Scientist: The target is a C40 family peptidase from Streptomyces, possibly just one domain of it: LGDDSSASGRAAAAFSAAQSKIGSPYVYGASGPSSYDCSGLTSWAYAQAGVSIPRTSEAQAGIGTRLTRSQLQVGDLVFFFNDLHHVGLYAGNGQILHAPRTGTVVRYESMDTIGGPFMFGVRV

The starting design is a 93-residue minibinder: MSLIDQTMEVVEKASKAEDKEAFARYEKEAARLAREALAAGEKISDEQRERLRELGKAFLQRADELITMPEPDAPLGYAVQGLMHKLDRIIEQ

Modelled complex:
Amino acid sequence: LGDDSSASGRAAAAFSAAQSKIGSPYVYGASGPSSYDCSGLTSWAYAQAGVSIPRTSEAQAGIGTRLTRSQLQVGDLVFFFNDLHHVGLYAGNGQILHAPRTGTVVRYESMDTIGGPFMFGVRV
Amino acid sequence: MSLIDQTMEVVEKASKAEDKEAFARYEKEAARLAREALAAGEKISDEQRERLRELGKAFLQRADELITMPEPDAPLGYAVQGLMHKLDRIIEQ
Repeated sequence: LGDDSSASGRAAAAFSAAQSKIGSPYVYGASGPSSYDCSGLTSWAYAQAGVSIPRTSEAQAGIGTRLTRSQLQVGDLVFFFNDLHHVGLYAGNGQILHAPRTGTVVRYESMDTIGGPFMFGVRV
Repeated sequence: MSLIDQTMEVVEKASKAEDKEAFARYEKEAARLAREALAAGEKISDEQRERLRELGKAFLQRADELITMPEPDAPLGYAVQGLMHKLDRIIEQ
């Protein structure tokens, strides 16, 4: 059963952890357990899978090989805006799971409705 | 007047903006100045760092007051996130 330490196992565990937080409010600077910002959610989620990643979205963008949209797999980090200030977890089918912005909650959203460009993904 | 000082001045104006339209104008100007300060490699003093932390908190509080709906102004919401990202980078220099 124990493939939890592999990239696919880590990503699945992180994604499952993030799913458990759907509905949690977005709060800038928050990393759980009751509220999150974008990179706070991703860092919290991967921590539940036993993997430490940096706290900020820009630092997270530098931890691995950059992926094109067609290379994305569920649980990959996905970055938006030229300054990389937004990140979520790829959810498949062009969707992400993320903490979007002030006034919203952790939720699914189409990558095509984010108000800035998709830049690349990163596999943890 | 340094780019960091100019940024702090405009962030303070945003934190005191009377409505969302004024807030958005100041946010846009502050984001431009913060981007320029980062590009120029300006160093921040301890006094500026403390002040900028205070101003960032006031700015976020004003954003929370003005962006209250479940379906907020997405461009402004992401702009707020982007400015805070830049301010945190300046603070951590």

Where does it sit?

Colleague: All the structures and outcomes here are model predictions, unchecked by experiment. The target site is mostly loops, including Y26 and Y28, F81 to H85, and P100 to T104, with H86 and R107 on strands and E58 on a helix. The binder meets it chiefly through helix 4, helped by helix 3 and the loop between them. Both chains have an H85, so I'll specify which I mean.

Scientist: What happens to binding with the binder swap A74E?

Colleague: It is predicted to go down. A74, in helix 4, rests against target R101. Glutamate might seem a natural partner for arginine, but this design has no reliable docked position. There may be too little room.

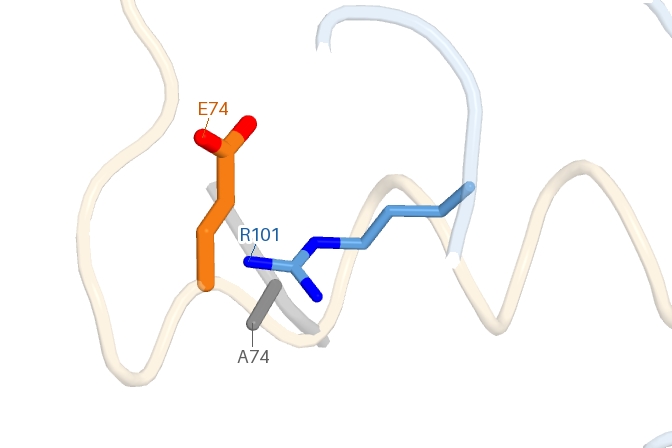
A74E beside target R101, with the old side chain gray, the new one orange and target residues blue. Dashes in these pictures mark polar contacts in a single prediction; some don't hold up in repeat predictions, and the text doesn't count them.

Scientist: Would A74S count as affinity-maturing?

Colleague: No, it erodes predicted affinity, and the docking is again uncertain. Serine is small, so size can't be the whole explanation. The spot against R101 may prefer a nonpolar methyl group, or the helix may benefit from alanine. The starting design remains the baseline.

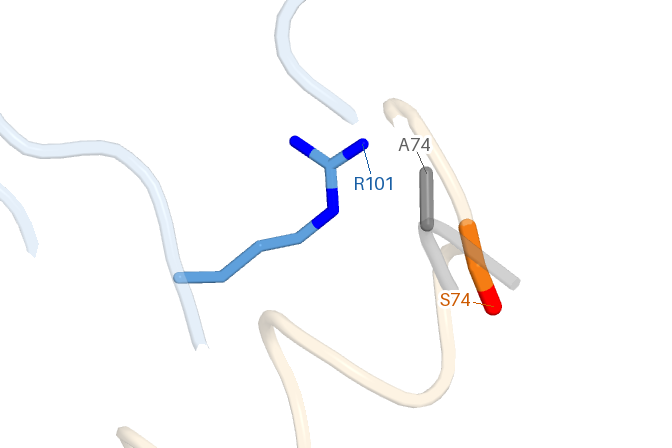
A74S beside target R101.

Scientist: Would I4T/M8Q/M69Q be worth keeping?

Colleague: Yes, predicted binding improves greatly, and this becomes the baseline. Positions 4 and 8, in helix 1, make no lasting target contact before or after, and loop position 69 gives up a faint touch on target G103. Nearby, binder P70 gains a backbone hydrogen bond to R101 and packing on G103, and binder E71 gains a salt bridge to R107, while I67 leaves T102. The more polar residues may let the loop settle differently, but no single swap can take the credit.

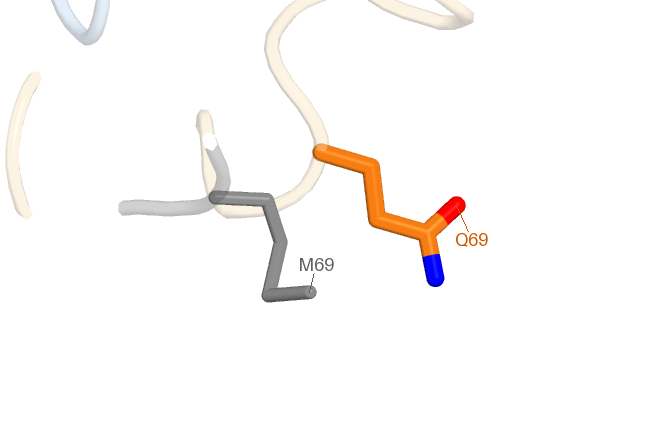
M69Q, with no target residue close enough to be drawn.

Scientist: What does E71Q/Y78F/M84F do to binding?

Colleague: It likely drops sharply, with no dependable pose. In the baseline, loop residue E71 pairs with target R101 and R107. In helix 4, Y78 nestles among target F81, H85, H86, R101 and I114, and M84 lies against Y28. The design removes a charge and a hydroxyl and adds a rigid ring, and any of those could matter.

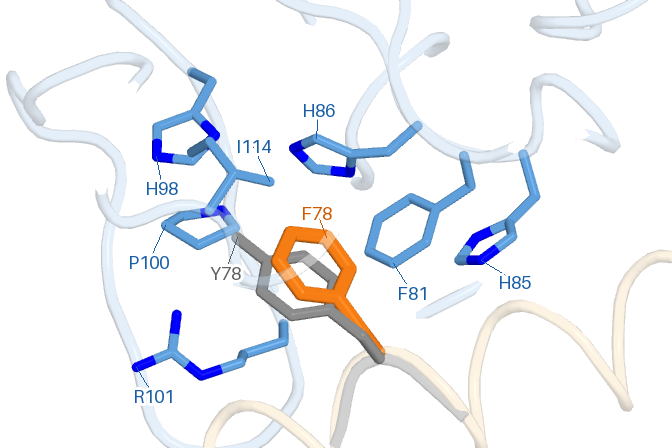
Y78F laid onto the earlier pose, with target residues including F81, H86, R101 and I114.

Scientist: Does H85M on the binder mature affinity?

Colleague: No, predicted affinity falls a long way. This helix 4 histidine hydrogen-bonds to target E58, bonds through its backbone to Y28, and packs against target H85. Methionine keeps only the packing. The binder shifts, losing P70's contacts with R101 and G103 and E71's bridge to R101. I infer that the polar ring helps hold the whole binder in register.

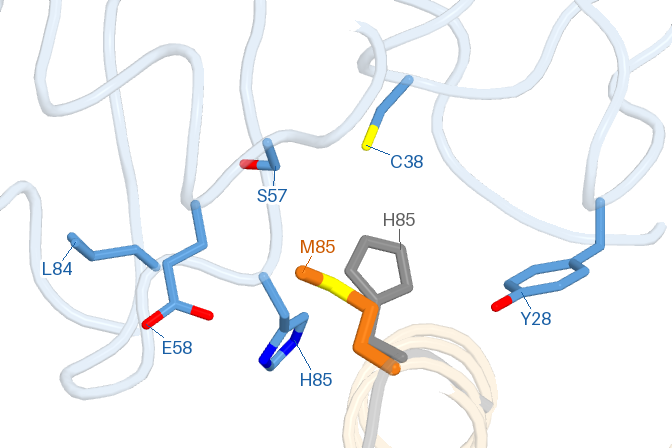
Binder H85M near target Y28, E58 and H85.

Scientist: If I67W/E71K/R89N were adopted, would it help?

Colleague: No, binding is expected to decline steeply, and no convincing pose emerges. Loop residue I67 only grazes target T102 in the baseline, as R89 in helix 4 does E58. E71K puts a positive charge where target R101 and R107 had an acidic partner. Repulsion is plausible, though the bulky tryptophan or the lost arginine could contribute.

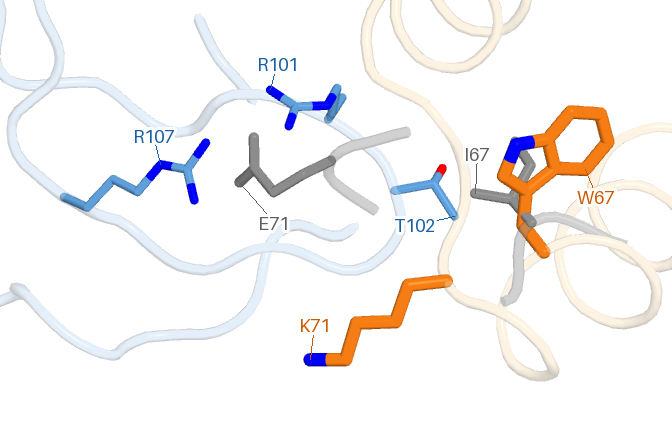
E71K and I67W laid onto the earlier pose, near target R101, T102 and R107.

Scientist: What happens with Q81E?

Colleague: Binding likely goes up, and this is the new baseline. Binder Q81, in helix 4, hydrogen-bonds to target Y26, H85, H86 and the backbone of P100. Glutamate gives up the P100 bond, keeps the others and adds packing on H86. A carboxylate may suit those histidines, especially if either is protonated. Elsewhere, binder D64 and I67 engage T102, and binder H85 bonds to the backbone of target H85, while Y78 and D88 lose some packing.

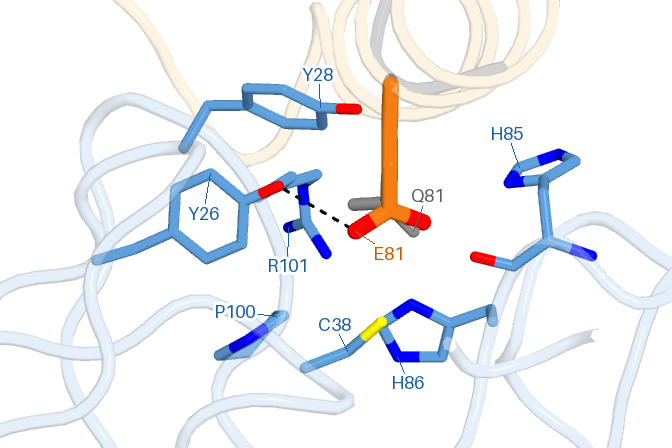
Q81E among target Y26, H85, H86 and P100.

Scientist: Is I67S/P70Q/D88M an affinity-maturing change?

Colleague: No, it severely erodes predicted affinity and leaves the placement uncertain. In the baseline's loop, I67 leans on target T102, and P70 lies against G103 and T104 with its backbone bonded to R101. D88, in helix 4, hydrogen-bonds to Y28. Losing proline could loosen the loop, and methionine can't replace aspartate's bond, but the effects can't be separated.

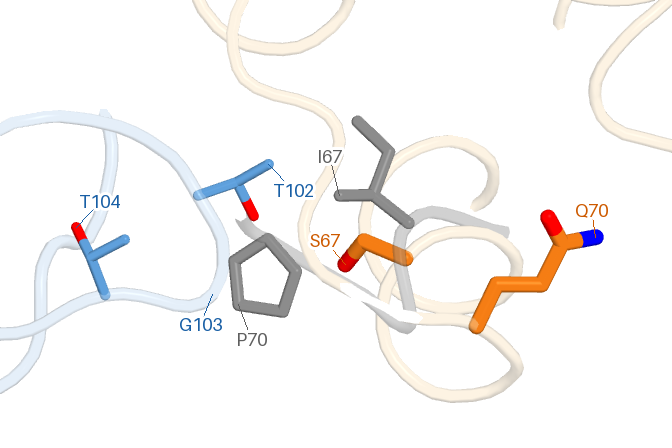
P70Q and I67S laid onto the earlier pose, near target T102, G103 and T104.

Scientist: Would I67F by itself be worth adopting?

Colleague: No, modelled binding declines greatly. Phenylalanine still packs against target T102, but binder D64 loses its hydrogen bond to that threonine and P70 comes off G103. The larger ring probably nudges its neighbours away from the target loop.

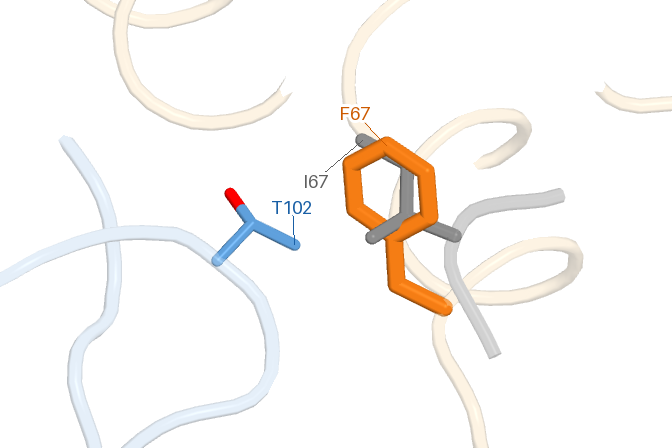
I67F beside target T102.

Scientist: Where does binding go with D64E/Q69D/E81Q?

Colleague: It likely stays put, so the baseline stands. Position 64, in helix 3, trades its hydrogen bond to target T102 for packing, and I67 loses contact there. Position 69 stays off the target. Q81 keeps the bonds to target Y26, H85 and H86 and recovers the one to P100. Glutamine evidently remains workable, though the other swaps could mask a cost.

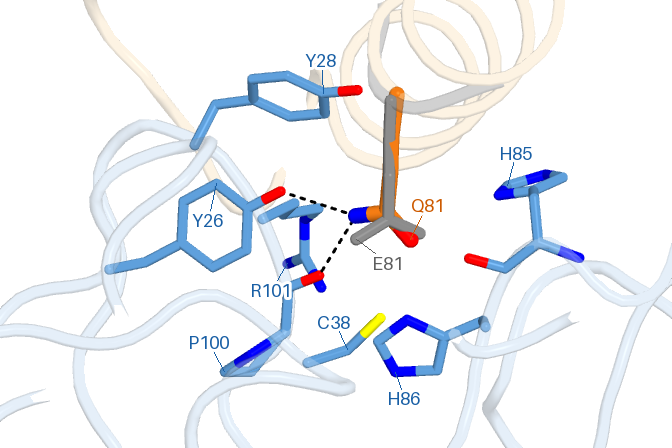
E81Q among target Y26, H85, H86 and P100.

Scientist: Would E81S mature affinity?

Colleague: No, predicted affinity falls. Serine keeps the hydrogen bond to target Y26 but loses both bonding and packing with target H85 and H86. It seems too short to span the pocket, and Y78's renewed packing on target H85 doesn't make up for that.

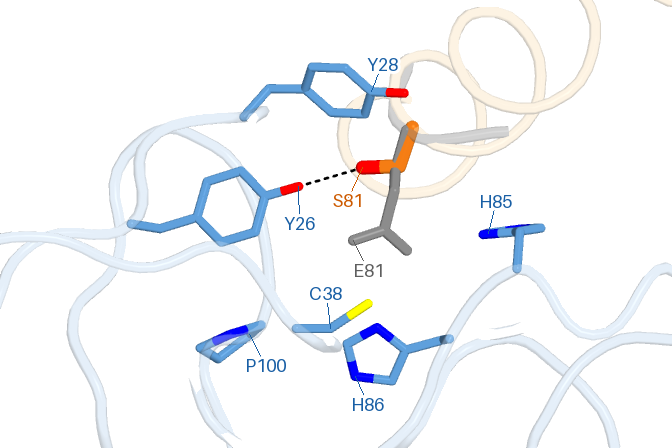
E81S near target Y26, H85 and H86.

Scientist: Is P70K/Y78E/D88Y worth keeping?

Colleague: No, predicted binding is far weaker, and the design finds no trustworthy pose. It replaces the proline against target G103 and T104, the aspartate bonded to Y28, and the tyrosine that packs among F81, H86, R101 and I114 while hydrogen-bonding to R101. Glutamate looks ill suited to that partly hydrophobic patch, but it may not be the only problem.

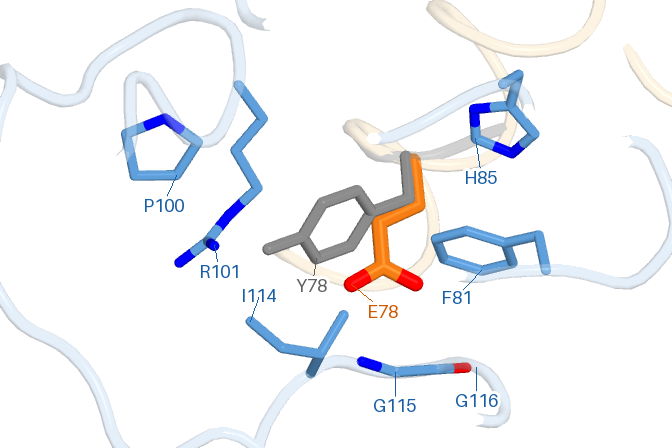
Y78E laid onto the earlier pose, with target residues including F81, R101 and I114.

Scientist: What happens to binding in D64S/E81D/D88E?

Colleague: It likely goes down a great deal. S64 merely brushes target T102, and I67 loses its packing there. E88 keeps the bond to Y28 and adds packing. D81 bonds to Y26 and touches Y28 but misses target H85 and H86. As with serine, this suggests that reach matters at 81, even with the charge retained, although the accompanying swaps may share the blame.

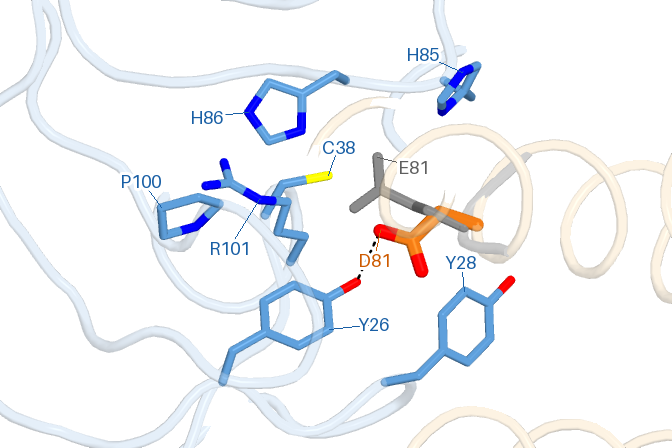
E81D near target Y26, Y28, H85 and H86.

Scientist: Would P72E be considered affinity-maturing?

Colleague: Yes, it raises predicted affinity and becomes the baseline. Position 72, at the start of helix 4, touched target G103 and T104 in the starting design, but here neither proline nor glutamate makes a persistent contact. The contacts don't explain the gain. Glutamate might favor the helix's first turn, or be drawn to the target's arginines from a distance.

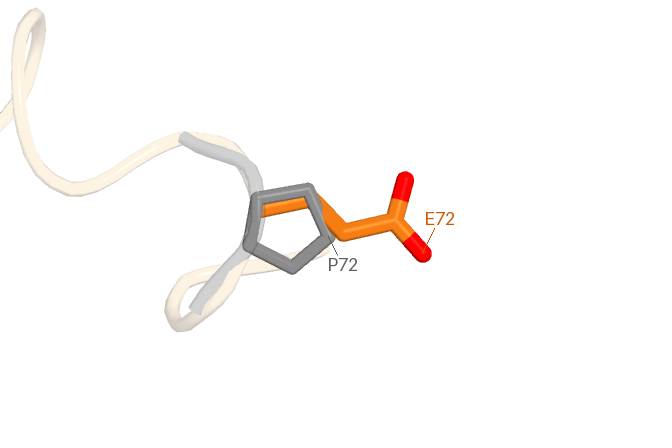
P72E, with no target residue close enough to be drawn.

Scientist: If M84F were adopted alone, would binding benefit?

Colleague: No, it is predicted to suffer badly. Phenylalanine still packs against target Y28, but the backbone hydrogen bond from position 84 to Y28 disappears, as does binder H85's bond to the backbone of target H85. Flexible methionine probably lets the helix sit closer than a rigid ring does.

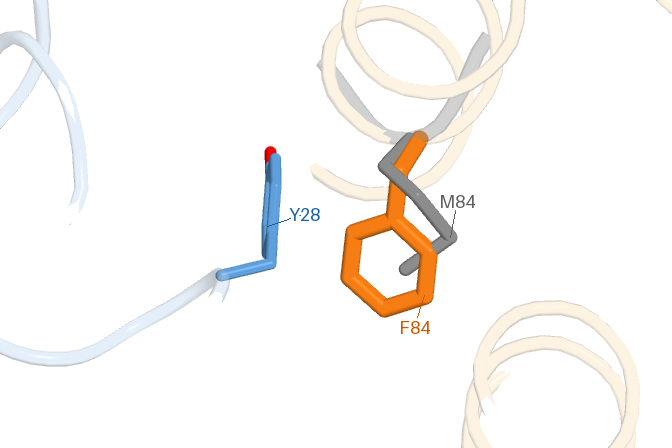
M84F beside target Y28.

Scientist: How does binding respond to L60A/D64H/M84W?

Colleague: It likely falls steeply. Shrinking L60, in helix 3, removes its packing on target Y28, while H64 keeps a hydrogen bond to T102. W84 touches Y28 but lacks the backbone bond, just as phenylalanine did. That fits a poor tolerance for rings at 84, though the leucine's loss may also count.

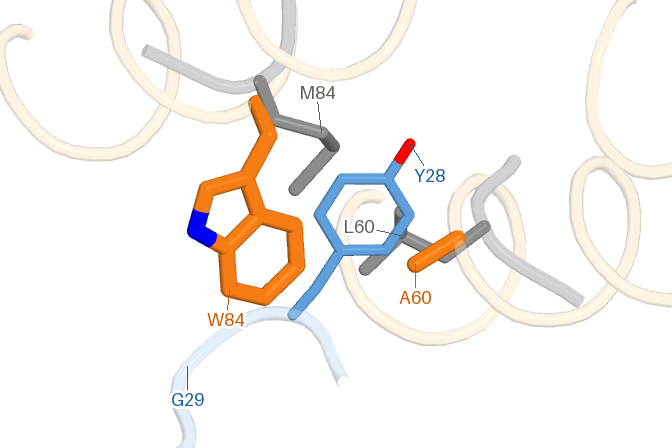
M84W and L60A near target Y28 and G29.

Scientist: Does K86R mature affinity?

Colleague: No, predicted affinity stays flat, and the baseline keeps lysine. Either side chain forms a salt bridge from helix 4 to target D83, so the positive charge seems to matter more than its shape. Binder R89 loses its packing on E58 without an evident cost.

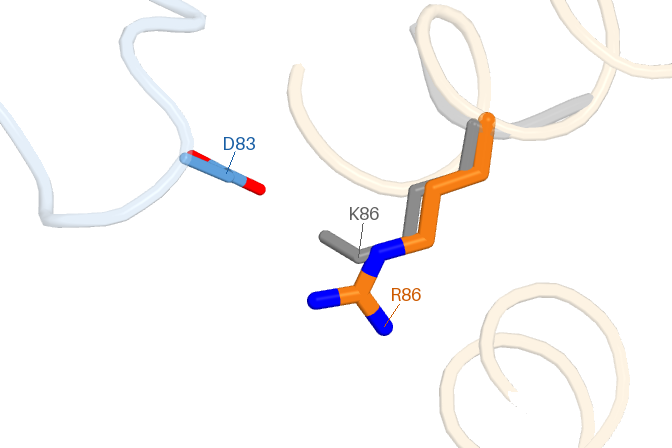
K86R beside target D83.

Scientist: Would E71Y be worth keeping?

Colleague: No, expected binding declines sharply. Tyrosine hydrogen-bonds to target R107 and packs against it, but the salt bridges to R101 and R107 are gone. This swap isolates position 71 and suggests that its negative charge matters, consistent with the designs containing E71Q and E71K.

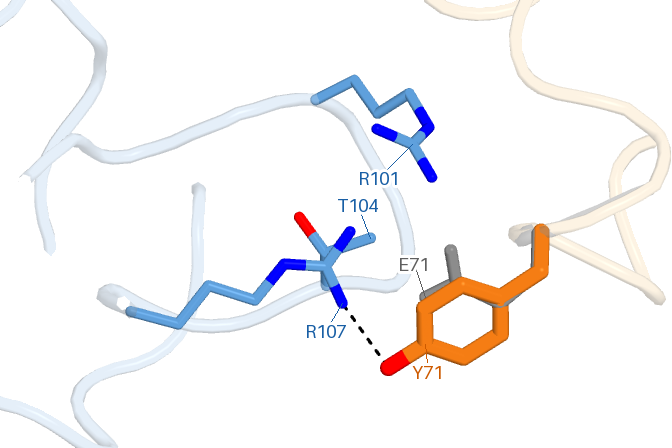
E71Y near target R101, T104 and R107.

Scientist: Which design comes out best overall?

Colleague: The one carrying I4T/M8Q/M69Q/P72E/Q81E. It is predicted to bind far better than the start, with a confidently modelled interface. Its sequence is: MSLTDQTQEVVEKASKAEDKEAFARYEKEAARLAREALAAGEKISDEQRERLRELGKAFLQRADELITQPEEDAPLGYAVEGLMHKLDRIIEQ

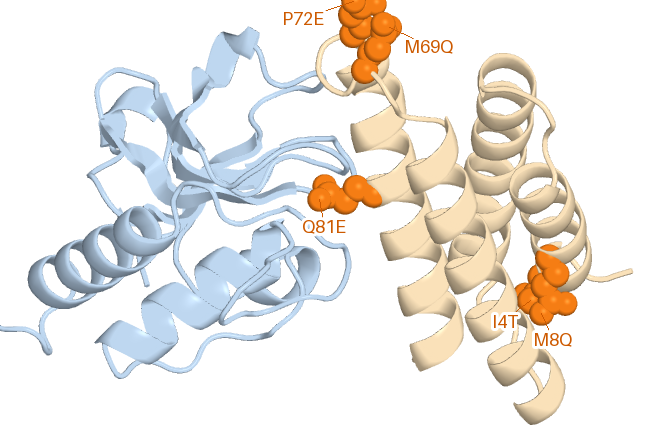
The final complex, with the target pale blue, the binder pale orange and side chains that differ from the start as orange spheres.

Scientist: So what does this target want from a binder?

Colleague: The predictions favor acidic side chains in the right places: glutamate at binder 71 for target R101 and R107, and glutamate at 81, long enough to reach target Y26, H85 and H86, with glutamine a workable alternative. They favor histidine at 85 against target H85, flexible methionine at 84 against Y28, alanine at 74 against R101, and isoleucine at 67 against T102. Lysine or arginine serves at 86, opposite D83.

The best design also keeps binder Y78 in the patch around target F81 and I114, P70 against G103, L60 and D88 on Y28, D64 on T102 and R89 on E58, although these change only in combinations, so their individual worth is uncertain. Away from direct contact, the predictions favor glutamate at 72 and, as a group, polar residues at 4, 8 and 69. They argue against aromatic rings at 67 and 84, short side chains at 81, glutamate or serine at 74, methionine at 85, and giving up the negative charge at 71.